The target is adenosylmethionine decarboxylase from the Parcubacteria group.

Target sequence: MSEEEVLHVGKETLAEFSGCRRIFKTAGTYRKHAVAAAKAAGATVKNAAAFHSGIGPGFRENGRQSISHTFSRAAITIVVVLAESHIAIHTWPEFKFVAVDIFTCGEKAINKKAIEYLKKIFQPKEVKTESFRRRVRIFPD

Starting minibinder: GRRKRIRRALIRQMEETLQRMFERHQRMLERFMKNGDFTEEEYEIFRARLRNMRKATSFALEEMEEIFRRR

Modelled complex:
């Protein structure tokens, strides 16, 4: 019988925002909103980083402009690191789509509150969510 | 000791969660492709974005490790 130690029972919430009416172009704006969403869930923020995940301007060299090039600078990946948790947000402006993954540990965190905050920000026409319980396991060395 | 094992477990949990998100985005892109709405060039742009997302997750894991080292 192995000695498994469960550190936390965590809750993971996956959300897909479709038909978003607002998608921003700057990583700093997303970083601010991701931090606010984490605080709305009752989490303590340790760090937040936001990165442009699209292809940069090099795609345009032949004067050709595509809808993907126009939106690629607005594609953002955000990871918010919390004490025992995280929130990740990925935007796909070309599809007016935002994916959110919230993993929180502890009984006080309320992932739904983060989702409700982000709904106000992105103004989606539809939101699909799924929630899962996750165990964090510790094994002997 | 035990605190080191907890730290490793939390970092591993974050890595697993980010990997699941990456896999979901791969499946989402495959679904968009089946709709036939993009040129091959646009499709390559979306593939490059997935690679950049993977780089972003690696950076986030490094940040989490640094945060735990300060504790």

All structures and binding outcomes here are computed predictions, not measurements.

## Trial 1: F32V, E44L, E63S

These three binder mutations are predicted to be harmless. Val32 still meets the target's Phe95, Ser63 keeps the hydrogen bond to target Asn47, and position 44 makes no lasting contact either way. The starting design remains the reference, the best so far, on which each trial builds.

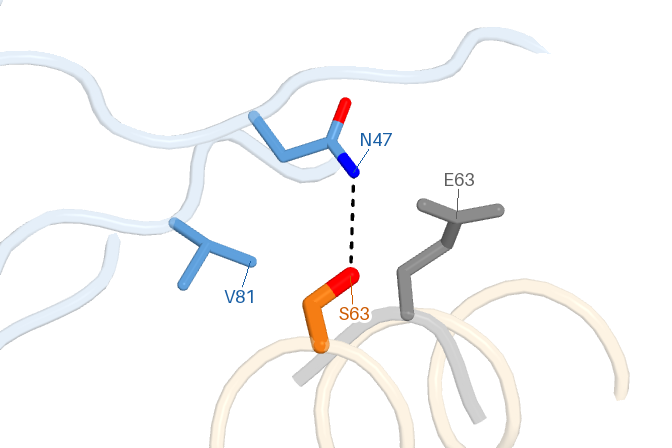
E63S beside target Asn47 and Val81, with the old side chain gray, the new one orange and target residues blue. Dashes in these pictures mark polar contacts in a single prediction; the text follows the consensus of the predictions, so the two can differ.

## Trial 2: R8H, I45M

Predicted binding holds steady. His8 gives up a salt bridge to target Asp141, while Met45 reaches target Phe71. These changes may cancel, or both may be minor. Neither is kept.

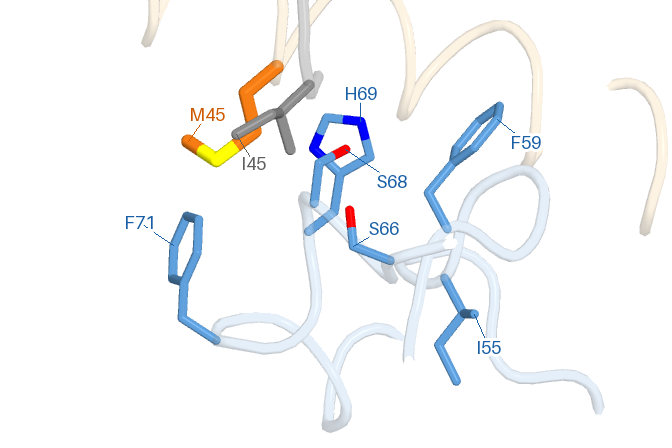
I45M near target Ile55, Ser68, His69 and Phe71.

## Trial 3: I6L, A9V, L10D

This variant is predicted to bind worse and is dropped. It cannot be placed reliably on the target, so its contacts are unknown. One suspect is Asp10, which puts a negative charge where leucine lay against the target's Leu7 and acidic Glu84.

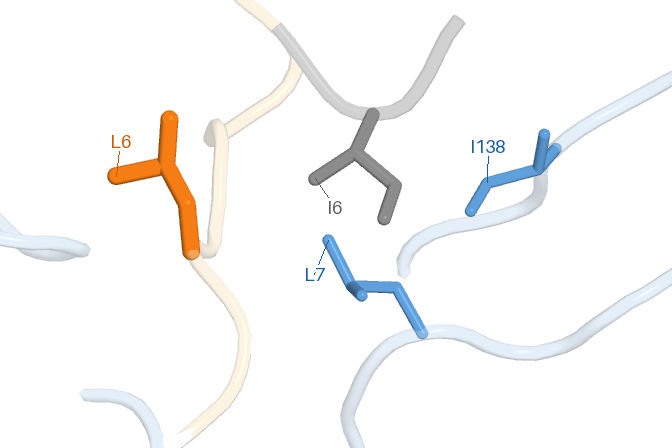
I6L near target Leu7 and Ile138, with the variant laid onto the earlier design's pose.

## Trial 4: M21R, M28I

The pair ranks higher and becomes the reference. Like the methionine, Arg21 lies against target Ala88, His90 and Asp101, but it adds a salt bridge to Asp101 and a hydrogen bond to His86. Ile28 keeps target Phe97 and loses Trp92. Pairing a charge with the aspartate is a plausible benefit, though the mutations are not tested separately.

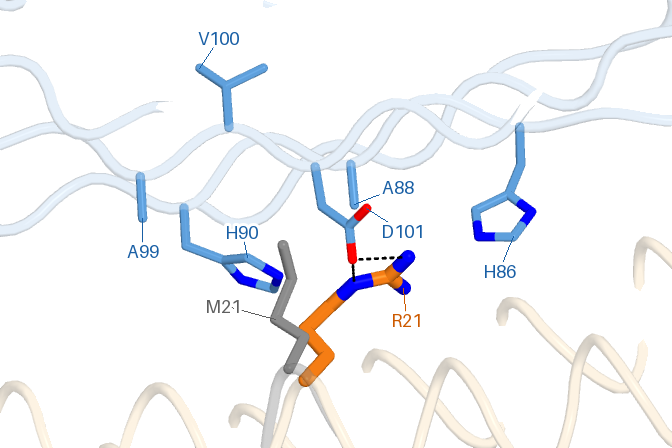
M21R among target His86, Ala88, His90 and Asp101.

## Trial 5: L29V, F32N, M53I

The result is a poorer predicted binder and is set aside. Phe32 covers the target's Trp92, Phe95 and Phe97 in the reference, whereas the small, polar Asn32 reaches only Phe95. Val29 retains target Trp92, but Ile53 loses it. Thinner coverage of this aromatic patch may be the cost.

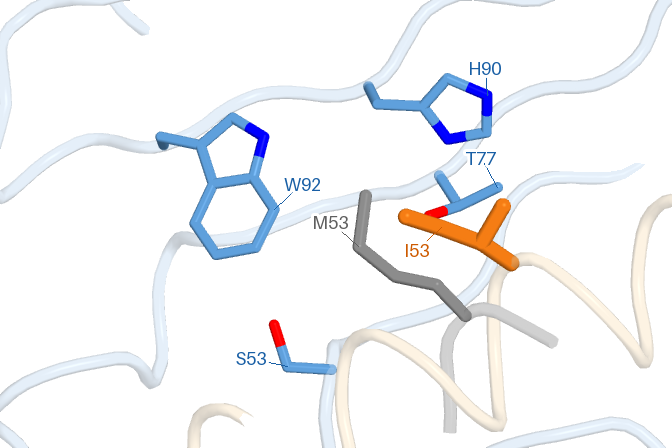
M53I near target His90 and Trp92.

## Trial 6: F32H, F46R

This pair is predicted to bind far worse and is discarded. No dependable binding arrangement emerges. Both phenylalanines touched target Phe95, so making both positions polar probably strips away hydrophobic contact around the same patch.

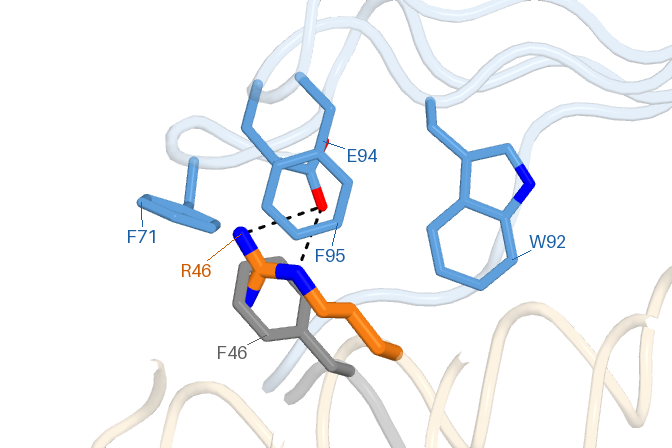
F46R near target Trp92, Glu94 and Phe95.

## Trial 7: K55R

The mutation is predicted to be harmless, and the reference stays. Both side chains are positive, and neither engages the target consistently.

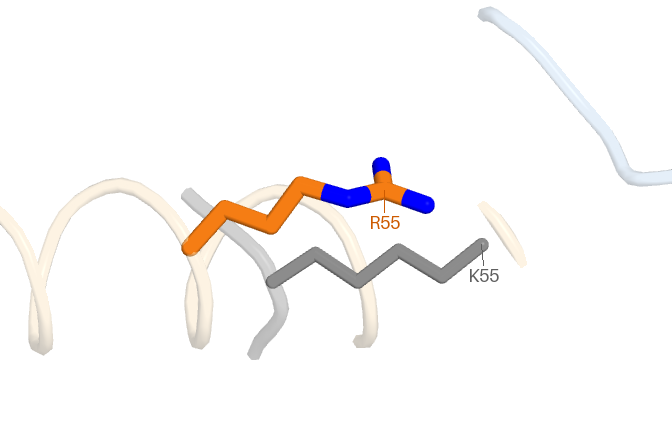
K55R, with no target residue close enough to draw.

## Trial 8: R2K, R5K, F59L

The variant ranks level with the reference and is not kept. Lys2 loses the salt bridge to target Glu5, Lys5 stays beside target Asp141, and Leu59 takes over the contact with target Phe51. The salt bridge at the binder's tip seems dispensable.

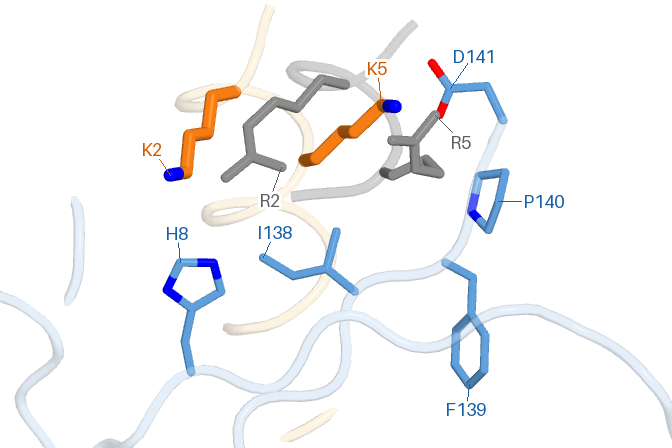
R5K and R2K near target His8, Ile138, Pro140 and Asp141, with the old binder laid onto the new pose.

## Trial 9: L10Q, E41L

Together these are predicted to be harmful, so both are dropped. Leu41 finds target Phe59, but Gln10 lets go of target Glu84, and the binder's Thr17 loses target His86. As in trial 3, a polar replacement for Leu10 accompanies a decline, suggesting that this position favors a hydrophobic side chain.

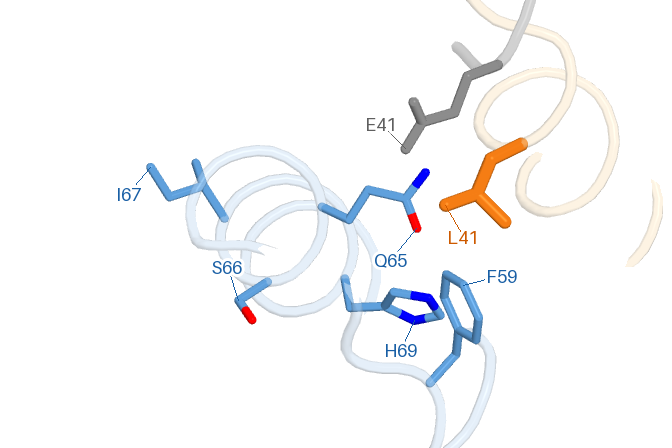
E41L near target Phe59 and Ser66.

## Trial 10: R24V, R31H, F46T

This design ranks lower and is not carried forward. All three positions disengage. Arg24 had touched target Leu14 and hydrogen-bonded to the backbone of Ala15 and Val100, which valine's side chain cannot do. His31 loses a salt bridge to target Glu16, and Thr46 leaves target Glu94 and Phe95. Any of these losses could contribute.

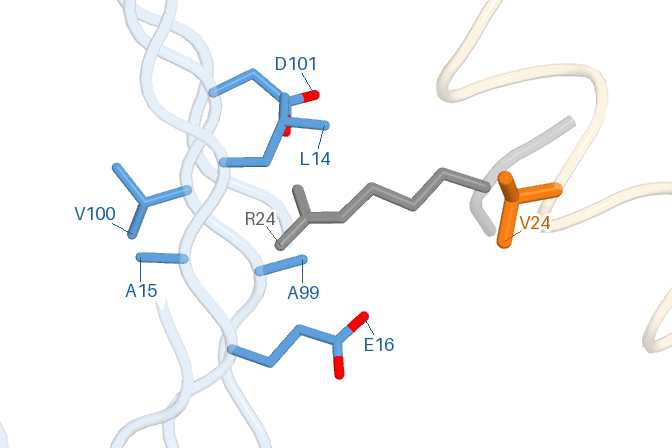
R24V near target Leu14, Ala15 and Val100.

## Trial 11: H25N

This single mutation is predicted to be helpful and joins the reference. His25 lay against target His90 and hydrogen-bonded to Trp92. Asn25 makes its hydrogen bond to His90 instead. The smaller amide may fit better beside these rings while still offering a polar partner.

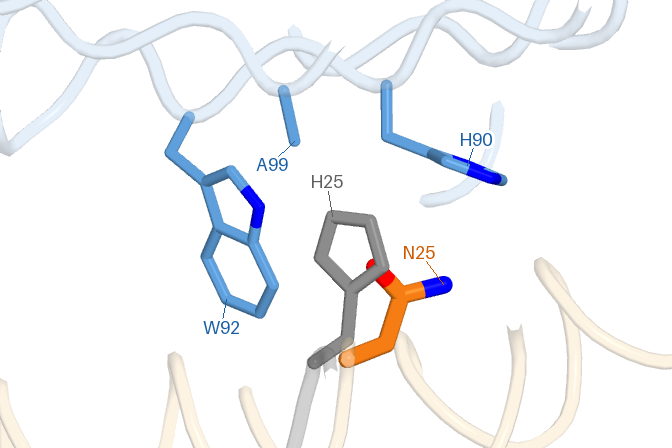
H25N beside target His90 and Trp92.

## Trial 12: Q13S

The variant is predicted to bind worse, leaving the reference unchanged. Serine gains a hydrogen bond to target Arg134 but gives up glutamine's contacts with target Phe103 and Val136. In this design, the new bond apparently does not repay the lost packing.

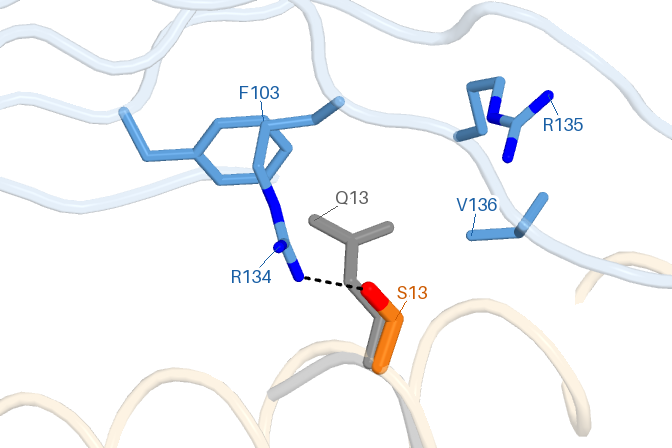
Q13S near target Phe103, Arg134 and Val136.

## Trial 13: T17S, M53Q, A56G

These mutations give a better predicted binder, and all are kept. Thr17 simply rested against target His86, whereas Ser17 hydrogen-bonds to His86 and Glu12 and touches Phe103. Gln53 keeps target His90 but loses Trp92, and Gly56 largely withdraws from target Phe51 and Thr77. Serine's polar network is the likeliest benefit, though it is not isolated. Position 53 evidently need not touch Trp92, which shifts suspicion in trial 5 toward F32N.

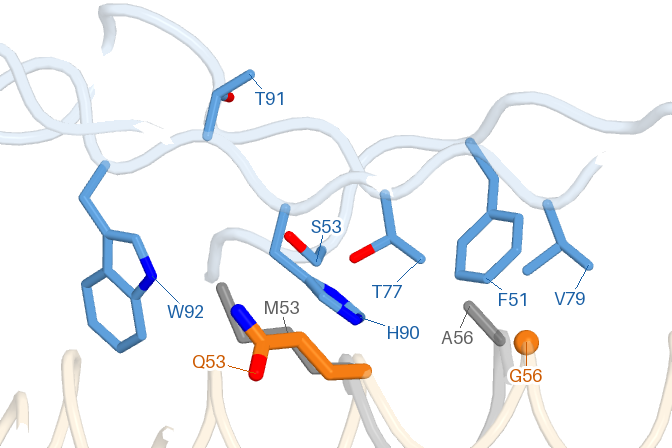
M53Q and A56G near target Phe51, Thr77, His90 and Trp92.

## Trial 14: I28Y, R31S, F32W

The design is predicted to bind better and becomes the reference. Tyr28 keeps the contact with target Phe97 and adds a hydrogen bond to Glu16, whose salt bridge to position 31 disappears with serine. Trp32 covers target Trp92, Phe95 and Phe97, as phenylalanine did. Tyrosine seems well suited to this border, with a ring for the aromatic side and a hydroxyl for the acid.

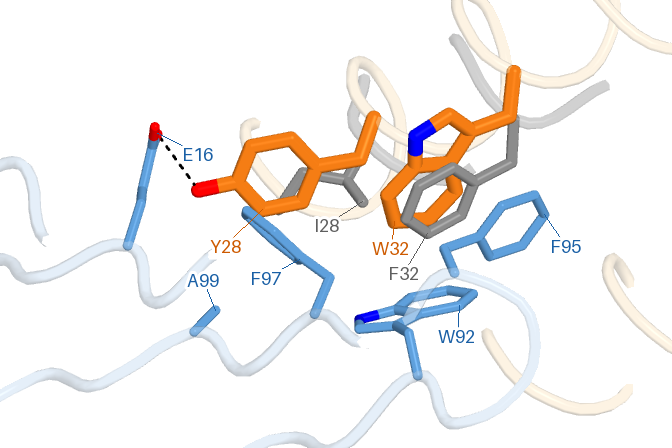
F32W and I28Y near target Glu16, Trp92, Phe95 and Phe97.

## Trial 15: Q13S, F46L

The pair is predicted to be harmless and is not adopted. Leu46 preserves hydrophobic contact with target Phe95 and also reaches Trp92. Ser13 again loses target Phe103, this time without an overall penalty. Perhaps the binder's Ser17 now covers that ring, or Leu46 offsets the loss.

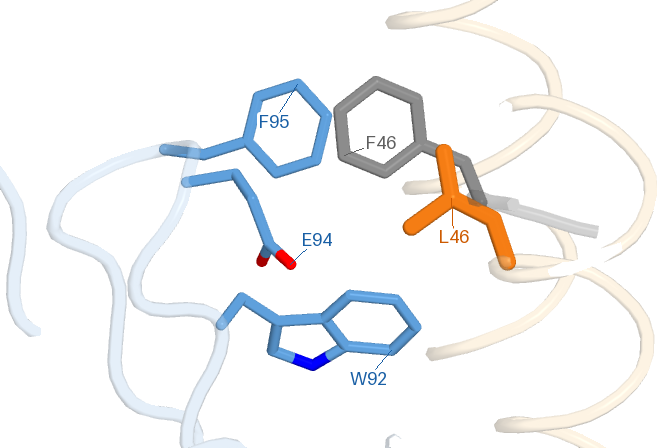
F46L beside target Trp92, Glu94 and Phe95.

## Trial 16: W32F

Restoring phenylalanine leaves predicted binding essentially unchanged, so Trp32 stays. Either ring spans target Trp92, Phe95 and Phe97. The gain in trial 14 therefore probably comes from I28Y, R31S or both.

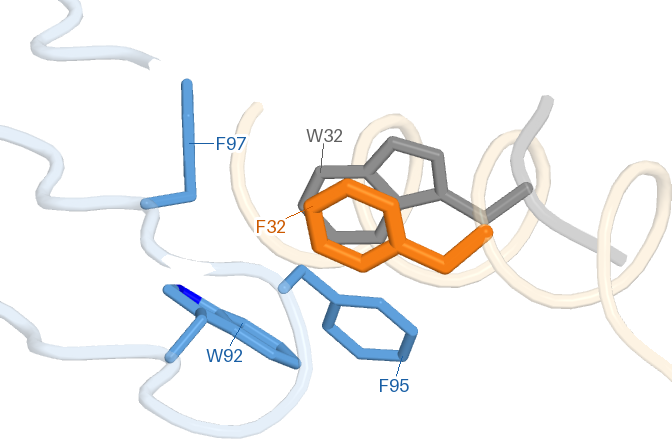
W32F against target Trp92, Phe95 and Phe97.

## What this target wants

The best design is the one from trial 14. It carries T17S, M21R, H25N, M28Y, R31S, F32W, M53Q and A56G, and is predicted to bind far better than the start, with a confidently modelled interface.

Final sequence: GRRKRIRRALIRQMEESLQRRFERNQRYLESWMKNGDFTEEEYEIFRARLRNQRKGTSFALEEMEEIFRRR

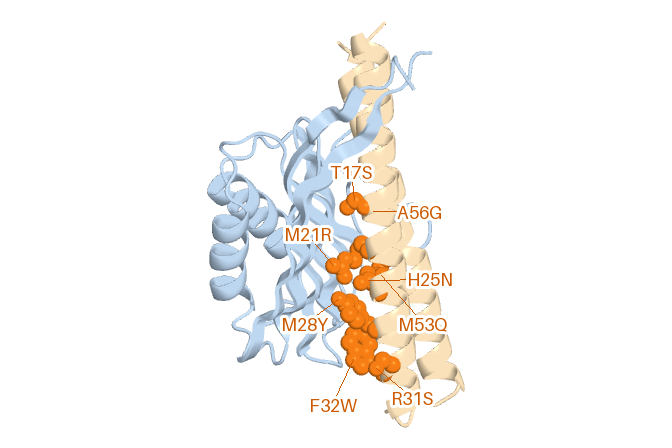
The final complex, with the target pale blue, the binder pale orange and side chains that differ from the start as orange spheres.

The predictions favor hydrophobic cover for the target's Trp92, Phe95 and Phe97. Phenylalanine and tryptophan serve equally at binder position 32, and valine is tolerated in the starting design. Position 46 accepts phenylalanine or leucine. Leu10, near target Val9 and Glu84, also seems worth keeping. Every variant with a polar replacement at 10, 32 or 46 ranks lower, so these are best avoided, although each came with other mutations.

Along the target's strands, the predictions favor matched polar groups on the binder's first helix: Ser17 for Glu12 and His86, Arg21 for Asp101, Asn25 near His90 and Trp92, and Tyr28 for Glu16 and Phe97. Of these, only Asn25 is shown to help the prediction on its own. The binder's Arg24, which ends up pairing with target Glu16 and Glu130, and its Gln13, against target Phe103, are safer left long.

There appears to be more freedom at binder positions 2, 8, 44 and 55, and the salt bridge from position 31 can go. A new contact does not guarantee better predicted binding, especially when it costs existing packing.